The target was an acyl carrier protein from Clostridia, a small helical protein of the family that carries growing acyl chains during fatty acid synthesis. The binder was a nanobody, and its site combined exposed hydrophobic side chains on the target's helices with acidic residues and adjoining loops. All structures and binding effects described here were computed, and none was measured.

Target sequence: MMFEKIVDKLSEYLKVDKSAITMDTNIRTDLGADSLTVVELLFALEQEYGITIPDDVVESLETVGSLVEYLEKVVK

Starting nanobody: QVQLVESGGGLVRTGGSLRLSCAASGSSFIFADWKWYRQAPGLQREWIATIDLLGDTTYASSVEGRFTGSRENEETVYLYLNNLEPEDTAVYYCEVIKVRYGESYWGQGTQVTVSS

A model of the two together, with the target as the first chain:
């Protein structure tokens, strides 16, 4: 459920095929997100779920899976 | 705590080559841009290269075609200095910039000296 929501968001912002995204997908290297897109994606996630993602956490989110796991913890 | 350390500087003759490295520790820099600068004695610090978070590079005209930047991983970037000239003599600095809020960190620099 969270995975599918995140995949939808990533596909929208990065113009990538949803079927190519897995929990092991590297957000930076496999999806090619530039600086502006990363900022826009983070803002969109924060607004949708009413959260604030600390910068230390952002810099630990290497894969789609790590992002999903974090959001599952903080979005109740 | 975050530390950036440049290395690879030294003394080379005109036409020589060096590889500089910049290594970060104390934090992860997954979503960060990296920049190289240099400062010759008595001059202002000059931007010379950017390596963005995707590994794409841009260069100042004074070094384009001679210098090549590359990203090794999340914590390390290189700057390859080729066809060095005496005017390339400077202290070379790296900067890493987290893309979200622009927070940046600097190294202490590494000396490059090009003899004629």
């Amino acid at each position: 459920m969270m995975f599918e929501k995140i995949v939808d968001k990533l596909s929208e912002y990065l113009k990538v095929d949803k079927s190519a995204i897995t929990m092991d997908t590297n957000i930076r290297t496999d999806l090619g997100a530039d600086s502006l897109t990363v900022v826009e994606l983070l803002f969109a996630l924060e607004q949708e779920y009413g959260i604030t993602i600390p910068d230390d956490v952002v810099e630990s989110l290497e894969t789609v899976g790590s992002l999903v796991e974090y959001l599952e913890k903080v979005v109740k | 705590q975050v530390q950036l350390v440049e290395s690879g500087g030294g003394l080379v003759r005109t036409g020589g080559s060096l590889r500089l490295s910049c290594a970060a520790s104390g934090s992860s820099f997954i979503f960060a841009d990296w920049k190289w600068y240099r400062q010759a004695p008595g001059l202002q610090r000059e931007w010379i290269a950017t390596i963005d978070l995707l590994g794409d590079t841009t260069y100042a005209s004074s070094v384009e075609g001679r210098f090549t930047g590359s990203r090794e991983n999340e914590e390390t970037v290189y700057l390859y200095l080729n066809n060095l000239e005496p005017e390339d003599t400077a202290v070379y600095y790296c900067e890493v910039i987290k893309v979200r809020y622009g927070e940046s960190y600097w190294g202490q620099g590494t000396q490059v000296t090009v003899s004629s």

Residues were numbered sequentially along each chain, without an antibody numbering scheme. At the start, the binder's F31 in CDR1 lay against the target's I27, R28, V38, V58 and E59, while L53 and L54 in CDR2 covered the region around the target's D34. From CDR3, K98 and R100 formed salt bridges with the target's D55 and E46, respectively. Each trial made several replacements in the incumbent, the best design up to that point.

Trial 1 combined I30M, L54Y, K98M and V99L, and was predicted to bind more weakly than the starting design. The variant could not be placed reliably on the target, so its contacts were unknown. Methionine could not keep the salt bridge from the binder's K98 to the target's D55, and tyrosine added bulk where L54 had rested on the target's G32, A33 and D34. Either may have contributed.

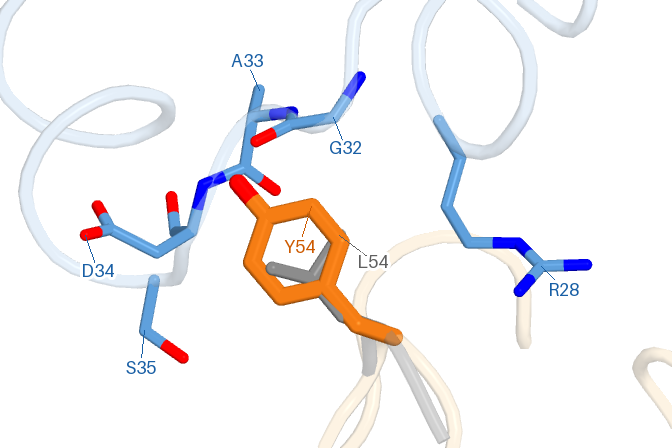
L54Y is overlaid on the earlier pose near target G32, A33 and D34, with the old side chain gray, the new one orange and target residues blue. Throughout, dashed lines are the polar contacts of just the one model drawn; the discussion ignores those that don't recur across predictions.

Trial 2, with F31L and E103I, scored below the incumbent and gave no dependable pose. Removing the binder's E103 should have eased repulsion from the target's D55. Any such benefit may have been outweighed by exchanging the broad ring of F31 for a smaller leucine.

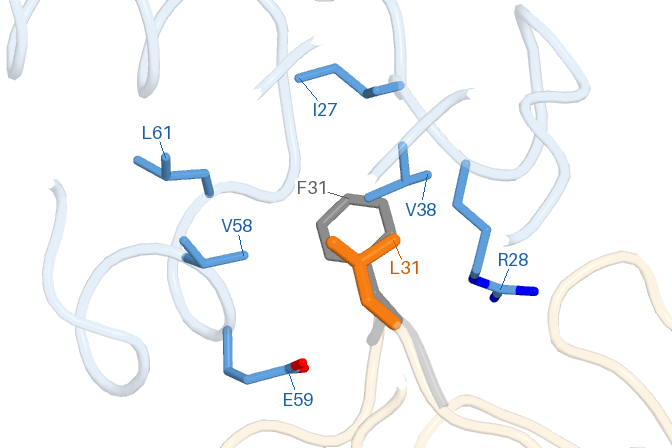
F31L is overlaid on the earlier pose near target I27, R28, V38 and V58.

In trial 3, V99G and Y101S lowered predicted affinity. The binder's V99 had touched the target's S35, and Y101 had only grazed D55. These modest contacts did not explain the result, and the new binding geometry was uncertain.

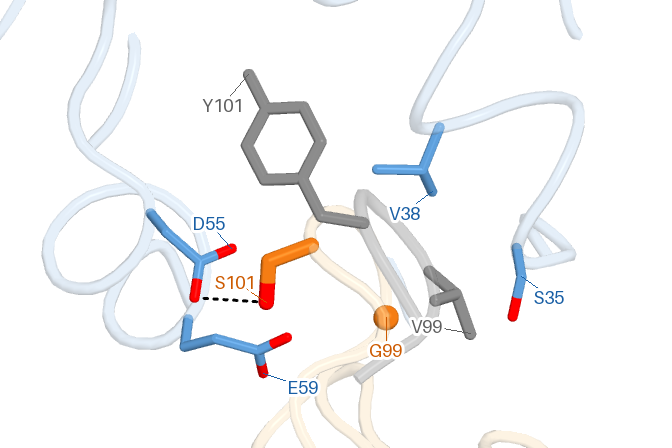
V99G and Y101S are shown with target S35, V38, D55 and E59.

Trial 4 introduced S28D, D33F, L53Y and Y101F, which together were predicted to impair binding. No credible complex emerged. The binder's S28 had hydrogen-bonded to the backbone of the target's E59, where aspartate would bring two negative charges close together. Tyrosine might also have crowded the spot that L53 occupied against the target's R28, D34 and S35.

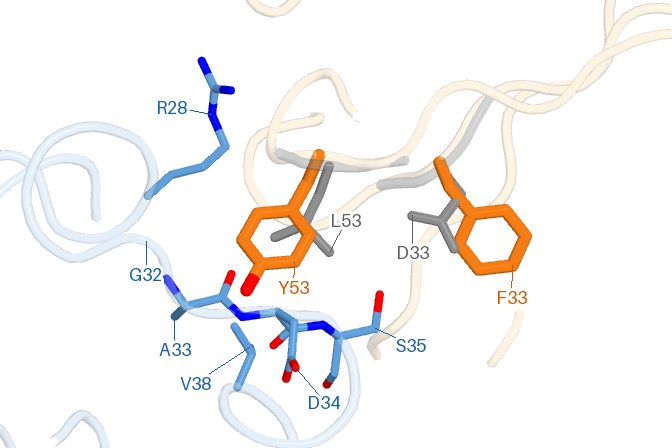
L53Y and D33F are overlaid on the earlier pose near target R28, D34, S35 and V38.

Trial 5 paired L54W with V99L and scored below the incumbent, without a well-defined pose. Both replacements enlarged side chains that already touched the target. The short residues of its G32–D34 loop probably offered little to accommodate a tryptophan, although the effect of V99L could not be separated.

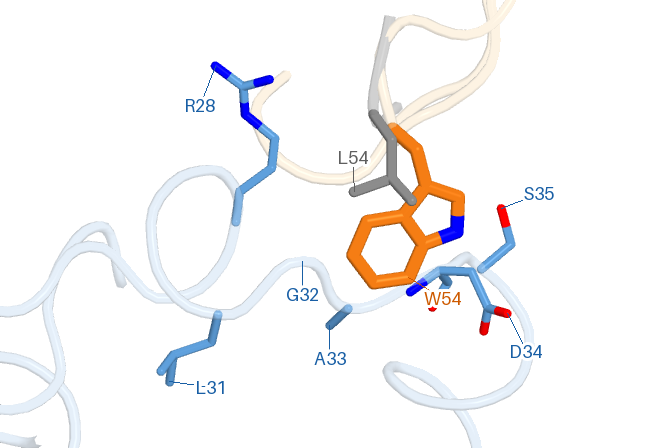
L54W is overlaid on the earlier pose near target G32, A33 and D34.

With D33N and L53F, trial 6 was predicted to bind more weakly. Its placement was unresolved. The binder's D33 had made only marginal contact with the target's S35, whereas L53 had been closely engaged, so a poor fit of the aromatic ring at position 53 was a plausible but unproven cause.

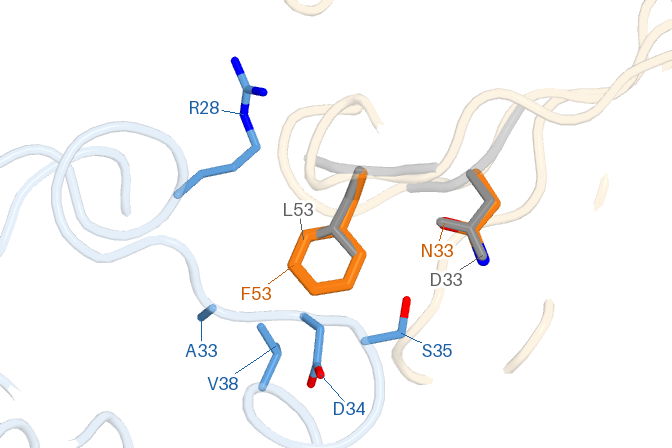
L53F and D33N are overlaid on the earlier pose near target R28, D34 and S35.

Trial 7 made I30R and V99L, and predicted affinity was lower. The binder's I30 had nestled among the target's R28, E59, S60 and E62. Arginine there could pair with a glutamate but would also approach R28 and give up compact hydrophobic packing. With no trustworthy pose, the balance was unknown, and the starting design remained the incumbent.

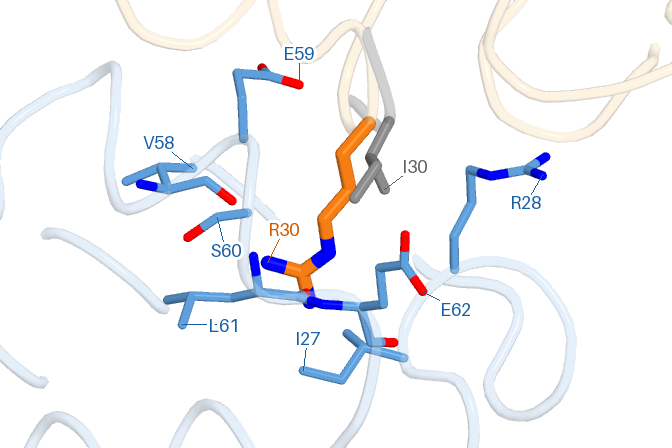
I30R is overlaid on the earlier pose near target R28, E59, S60 and E62.

In trial 8, L54N and V99E were predicted to improve binding greatly. Where the binder's leucine had only packed against the target's loop, N54 hydrogen-bonded to D34 and to the backbone of S35 and L36. A small amide suits such a site, at the start of a helix, because it can both donate and accept hydrogen bonds. The binder's E99 lost valine's contact with S35 and made no lasting one of its own. This pointed to N54 as the likelier source of the gain, though neither replacement was tested alone.

The pose also shifted. The binder's F31 now sat on the target's V38, V39, L42 and V58, also touching S35 and D55, and R100 formed salt bridges with both E46 and D55. The binder's S28 gained contact with D55 and D56 and a hydrogen bond to E59, while I30 lost its backbone hydrogen bond to E59 and its contacts with S60 and E62. This variant became the incumbent.

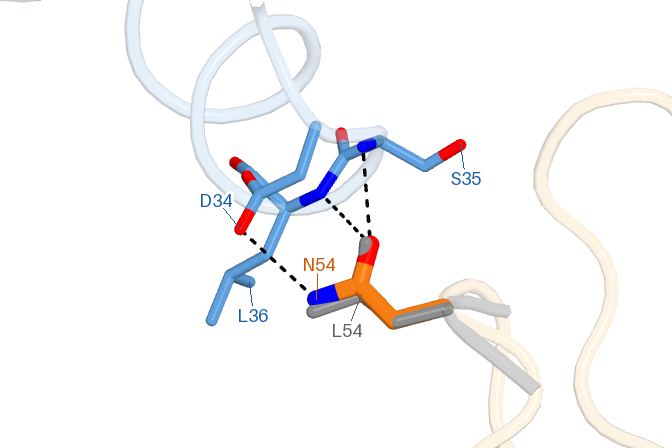
L54N is shown with target D34, S35 and L36, with the old binder overlaid on the new pose.

Trial 9 applied F31W and Y101F and scored far below the new incumbent, with no reliable binding mode. Tryptophan may have been too large for the hydrophobic patch that held the binder's F31. Y101 had lain against the target's D55 and hydrogen-bonded to its backbone, and phenylalanine lacked the hydroxyl available for such a bond.

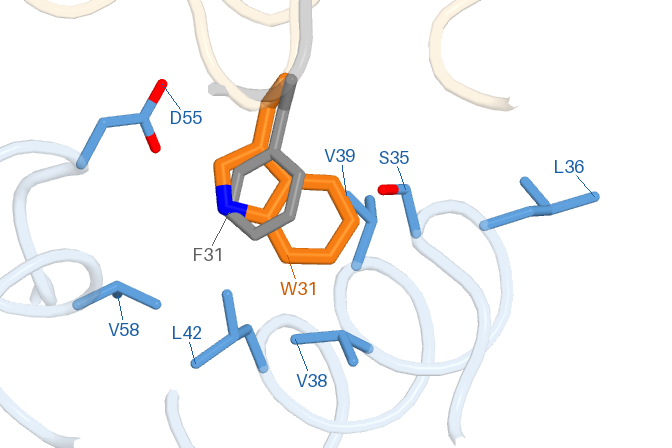
F31W is overlaid on the earlier pose near target V38, V39, L42 and V58.

Trial 10 combined S28A, F31L, L53Q and Y101V, and predicted affinity was much lower. The complex was poorly defined. The replacements removed two hydroxyls, shrank the central aromatic side chain and put a polar group where the binder's L53 now met the target's S35 and L36. The loss could not be assigned to any one of them.

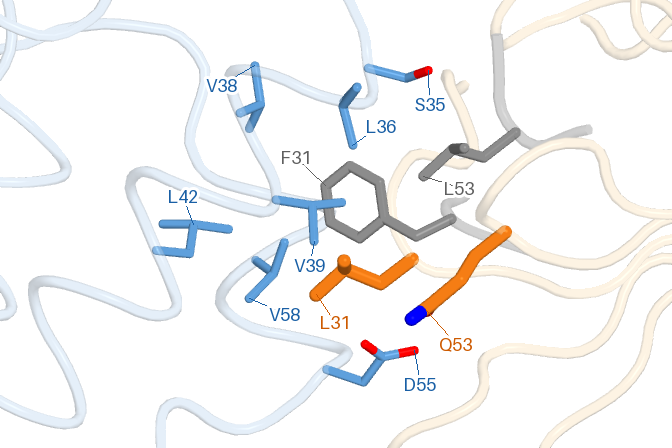
F31L and L53Q are shown with target S35, L36, V38, V39 and L42.

In trial 11, L53T and R100M were predicted to impair binding severely, and no convincing pose was found. Neutral methionine could not reproduce the salt bridges from the binder's R100 to the target's E46 and D55, or arginine's hydrogen bonding to the backbone of the target's I53. Threonine also offered less hydrophobic surface to the target's L36.

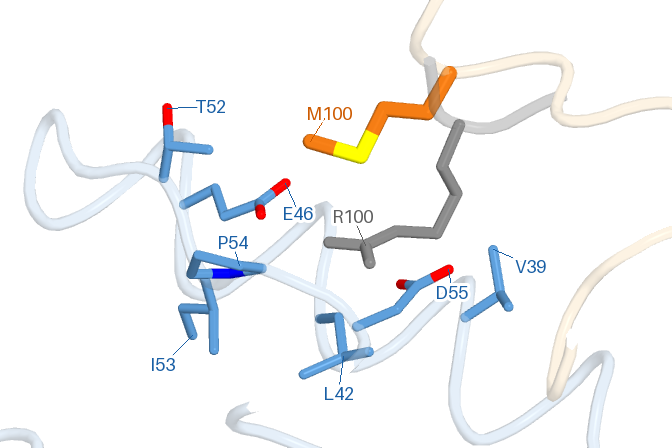
R100M is overlaid on the earlier pose near target E46, I53 and D55.

Trial 12, with N54Y and R100Y, was predicted to bind far more weakly. Although the variant's orientation was uncertain, both tyrosines displaced residues with well-matched polar partners. The ring at position 54 was probably too long to repeat asparagine's hydrogen bonds, and the one at position 100 had no positive charge for the target's E46 and D55.

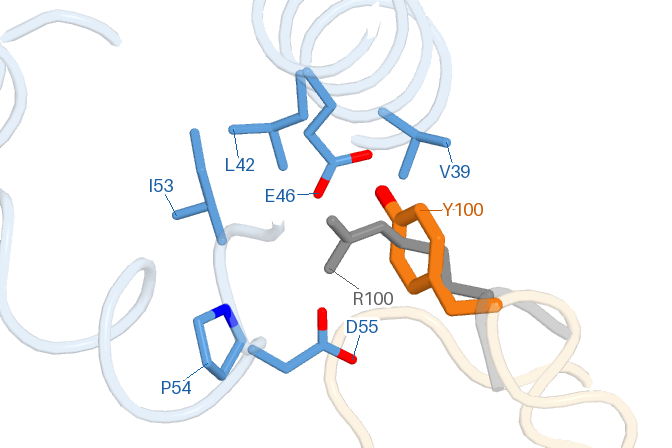
R100Y is overlaid on the earlier pose near target V39, L42, E46 and D55.

Trial 13 made I30L, L53A, R100M and Y101T and scored far below the incumbent. It yielded no firm pose. The charge at binder position 100 was again removed, while the shorter side chains at 53 and 101 probably gave up contact with the target's L36 and D55, respectively.

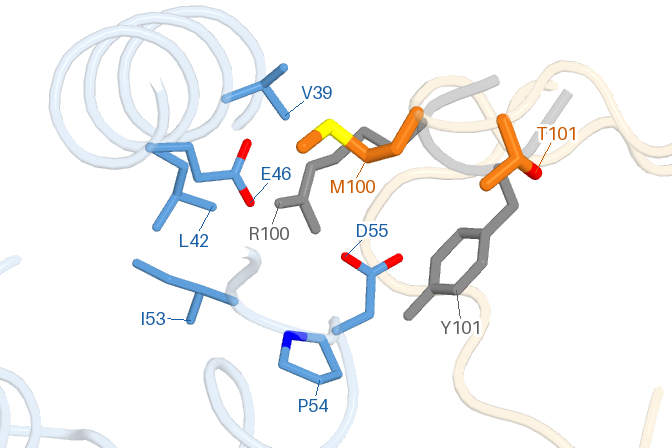
R100M and Y101T are overlaid on the earlier pose near target E46, I53 and D55.

Trial 14 introduced A32S, D33E, L53I and E99V, and predicted affinity was higher. Binder positions 32, 33 and 99 had no persistent target contact before or after. Isoleucine at 53 kept leucine's packing on the target's S35 and L36 but lost the backbone hydrogen bond to S35, and the framework residue E74 regained a salt bridge with the target's R28. These changes only partly explained the gain, though the return to valine showed that E99 was dispensable. This variant became the incumbent.

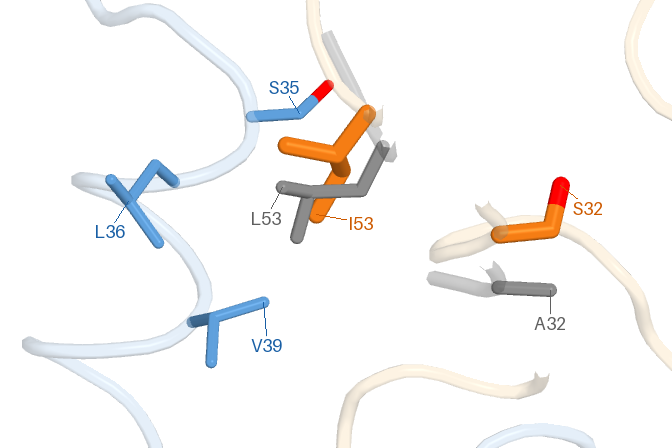
L53I and A32S are shown with target S35, L36 and V39.

In trial 15, N54R, I97R, Y101R and E103A left predicted affinity essentially unchanged. The binder's R54 traded asparagine's hydrogen bonds for a salt bridge with the target's D34 and contact with L36, which the binder's I53 no longer touched. R101 left the target's D55 to pair with E46 and hydrogen-bond to the backbone of the target's I53. Positions 97 and 103 stayed out of contact. Gains and losses apparently cancelled, and the incumbent was kept.

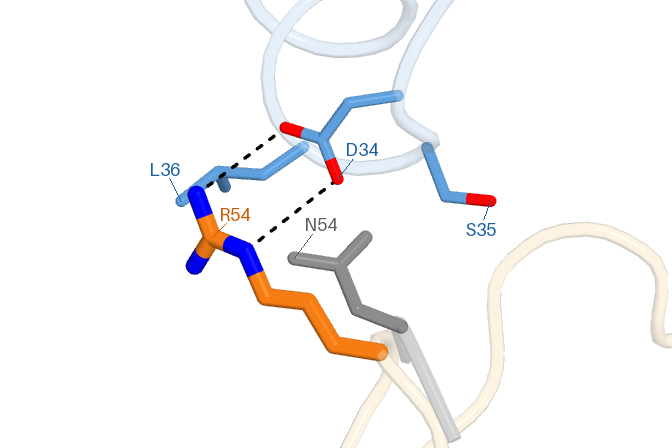
N54R is shown with target D34, S35 and L36.

Trial 16 combined S27R, I30L, N54F and Y101K and was predicted to bind much more weakly. No pose could be assigned with confidence. Phenylalanine at binder position 54 offered neither hydrogen bonds nor a charge to the target's D34, a likely cost. The replacements also altered I30, which had touched the target's R28, D55 and E59, and the two added positive charges did not compensate.

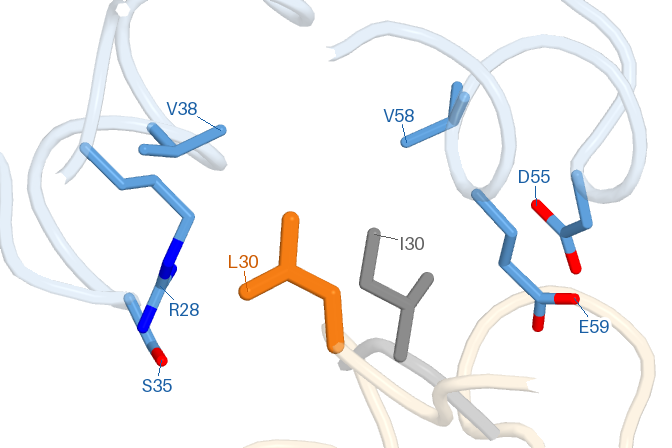
I30L is shown with target R28, D55, V58 and E59.

The best design was that of trial 14, which carried A32S, D33E, L53I and L54N relative to the start. It was predicted to bind far more tightly than the starting nanobody, with an interface modelled at moderate confidence.

Final nanobody: QVQLVESGGGLVRTGGSLRLSCAASGSSFIFSEWKWYRQAPGLQREWIATIDINGDTTYASSVEGRFTGSRENEETVYLYLNNLEPEDTAVYYCEVIKVRYGESYWGQGTQVTVSS

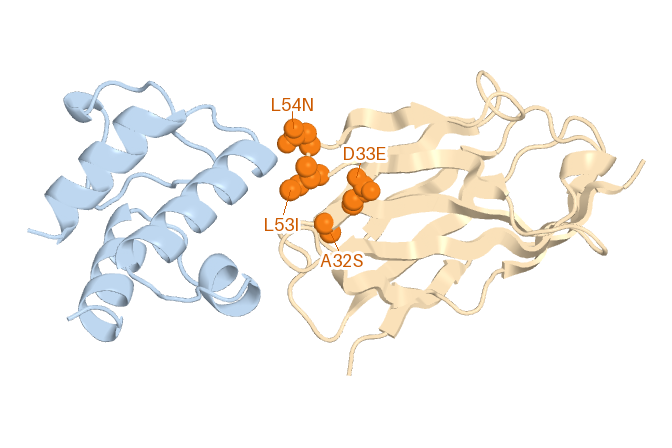
The final complex is shown with the target pale blue, the binder pale orange and side chains that differ from the start as orange spheres.

For this target, the predictions favored a hydrophobic center bordered by specific polar contacts. In the binder, they favored phenylalanine at 31 on the target's V38, V39, L42 and V58, a branched aliphatic residue at 53 against S35 and L36, and arginine at 100 reaching E46 and D55. Position 54 was best served by a polar partner for the target's D34, with asparagine in the best design and arginine tolerated. The binder's S28, I30 and Y101 supported the edge around the target's D55, D56 and E59, and its E74 paired with R28.

The predictions argued against aromatic residues at binder positions 53 and 54, a smaller or larger residue at 31, and loss of the positive charge at 100. Because replacements were always made in groups, these preferences were inferences from recurring patterns.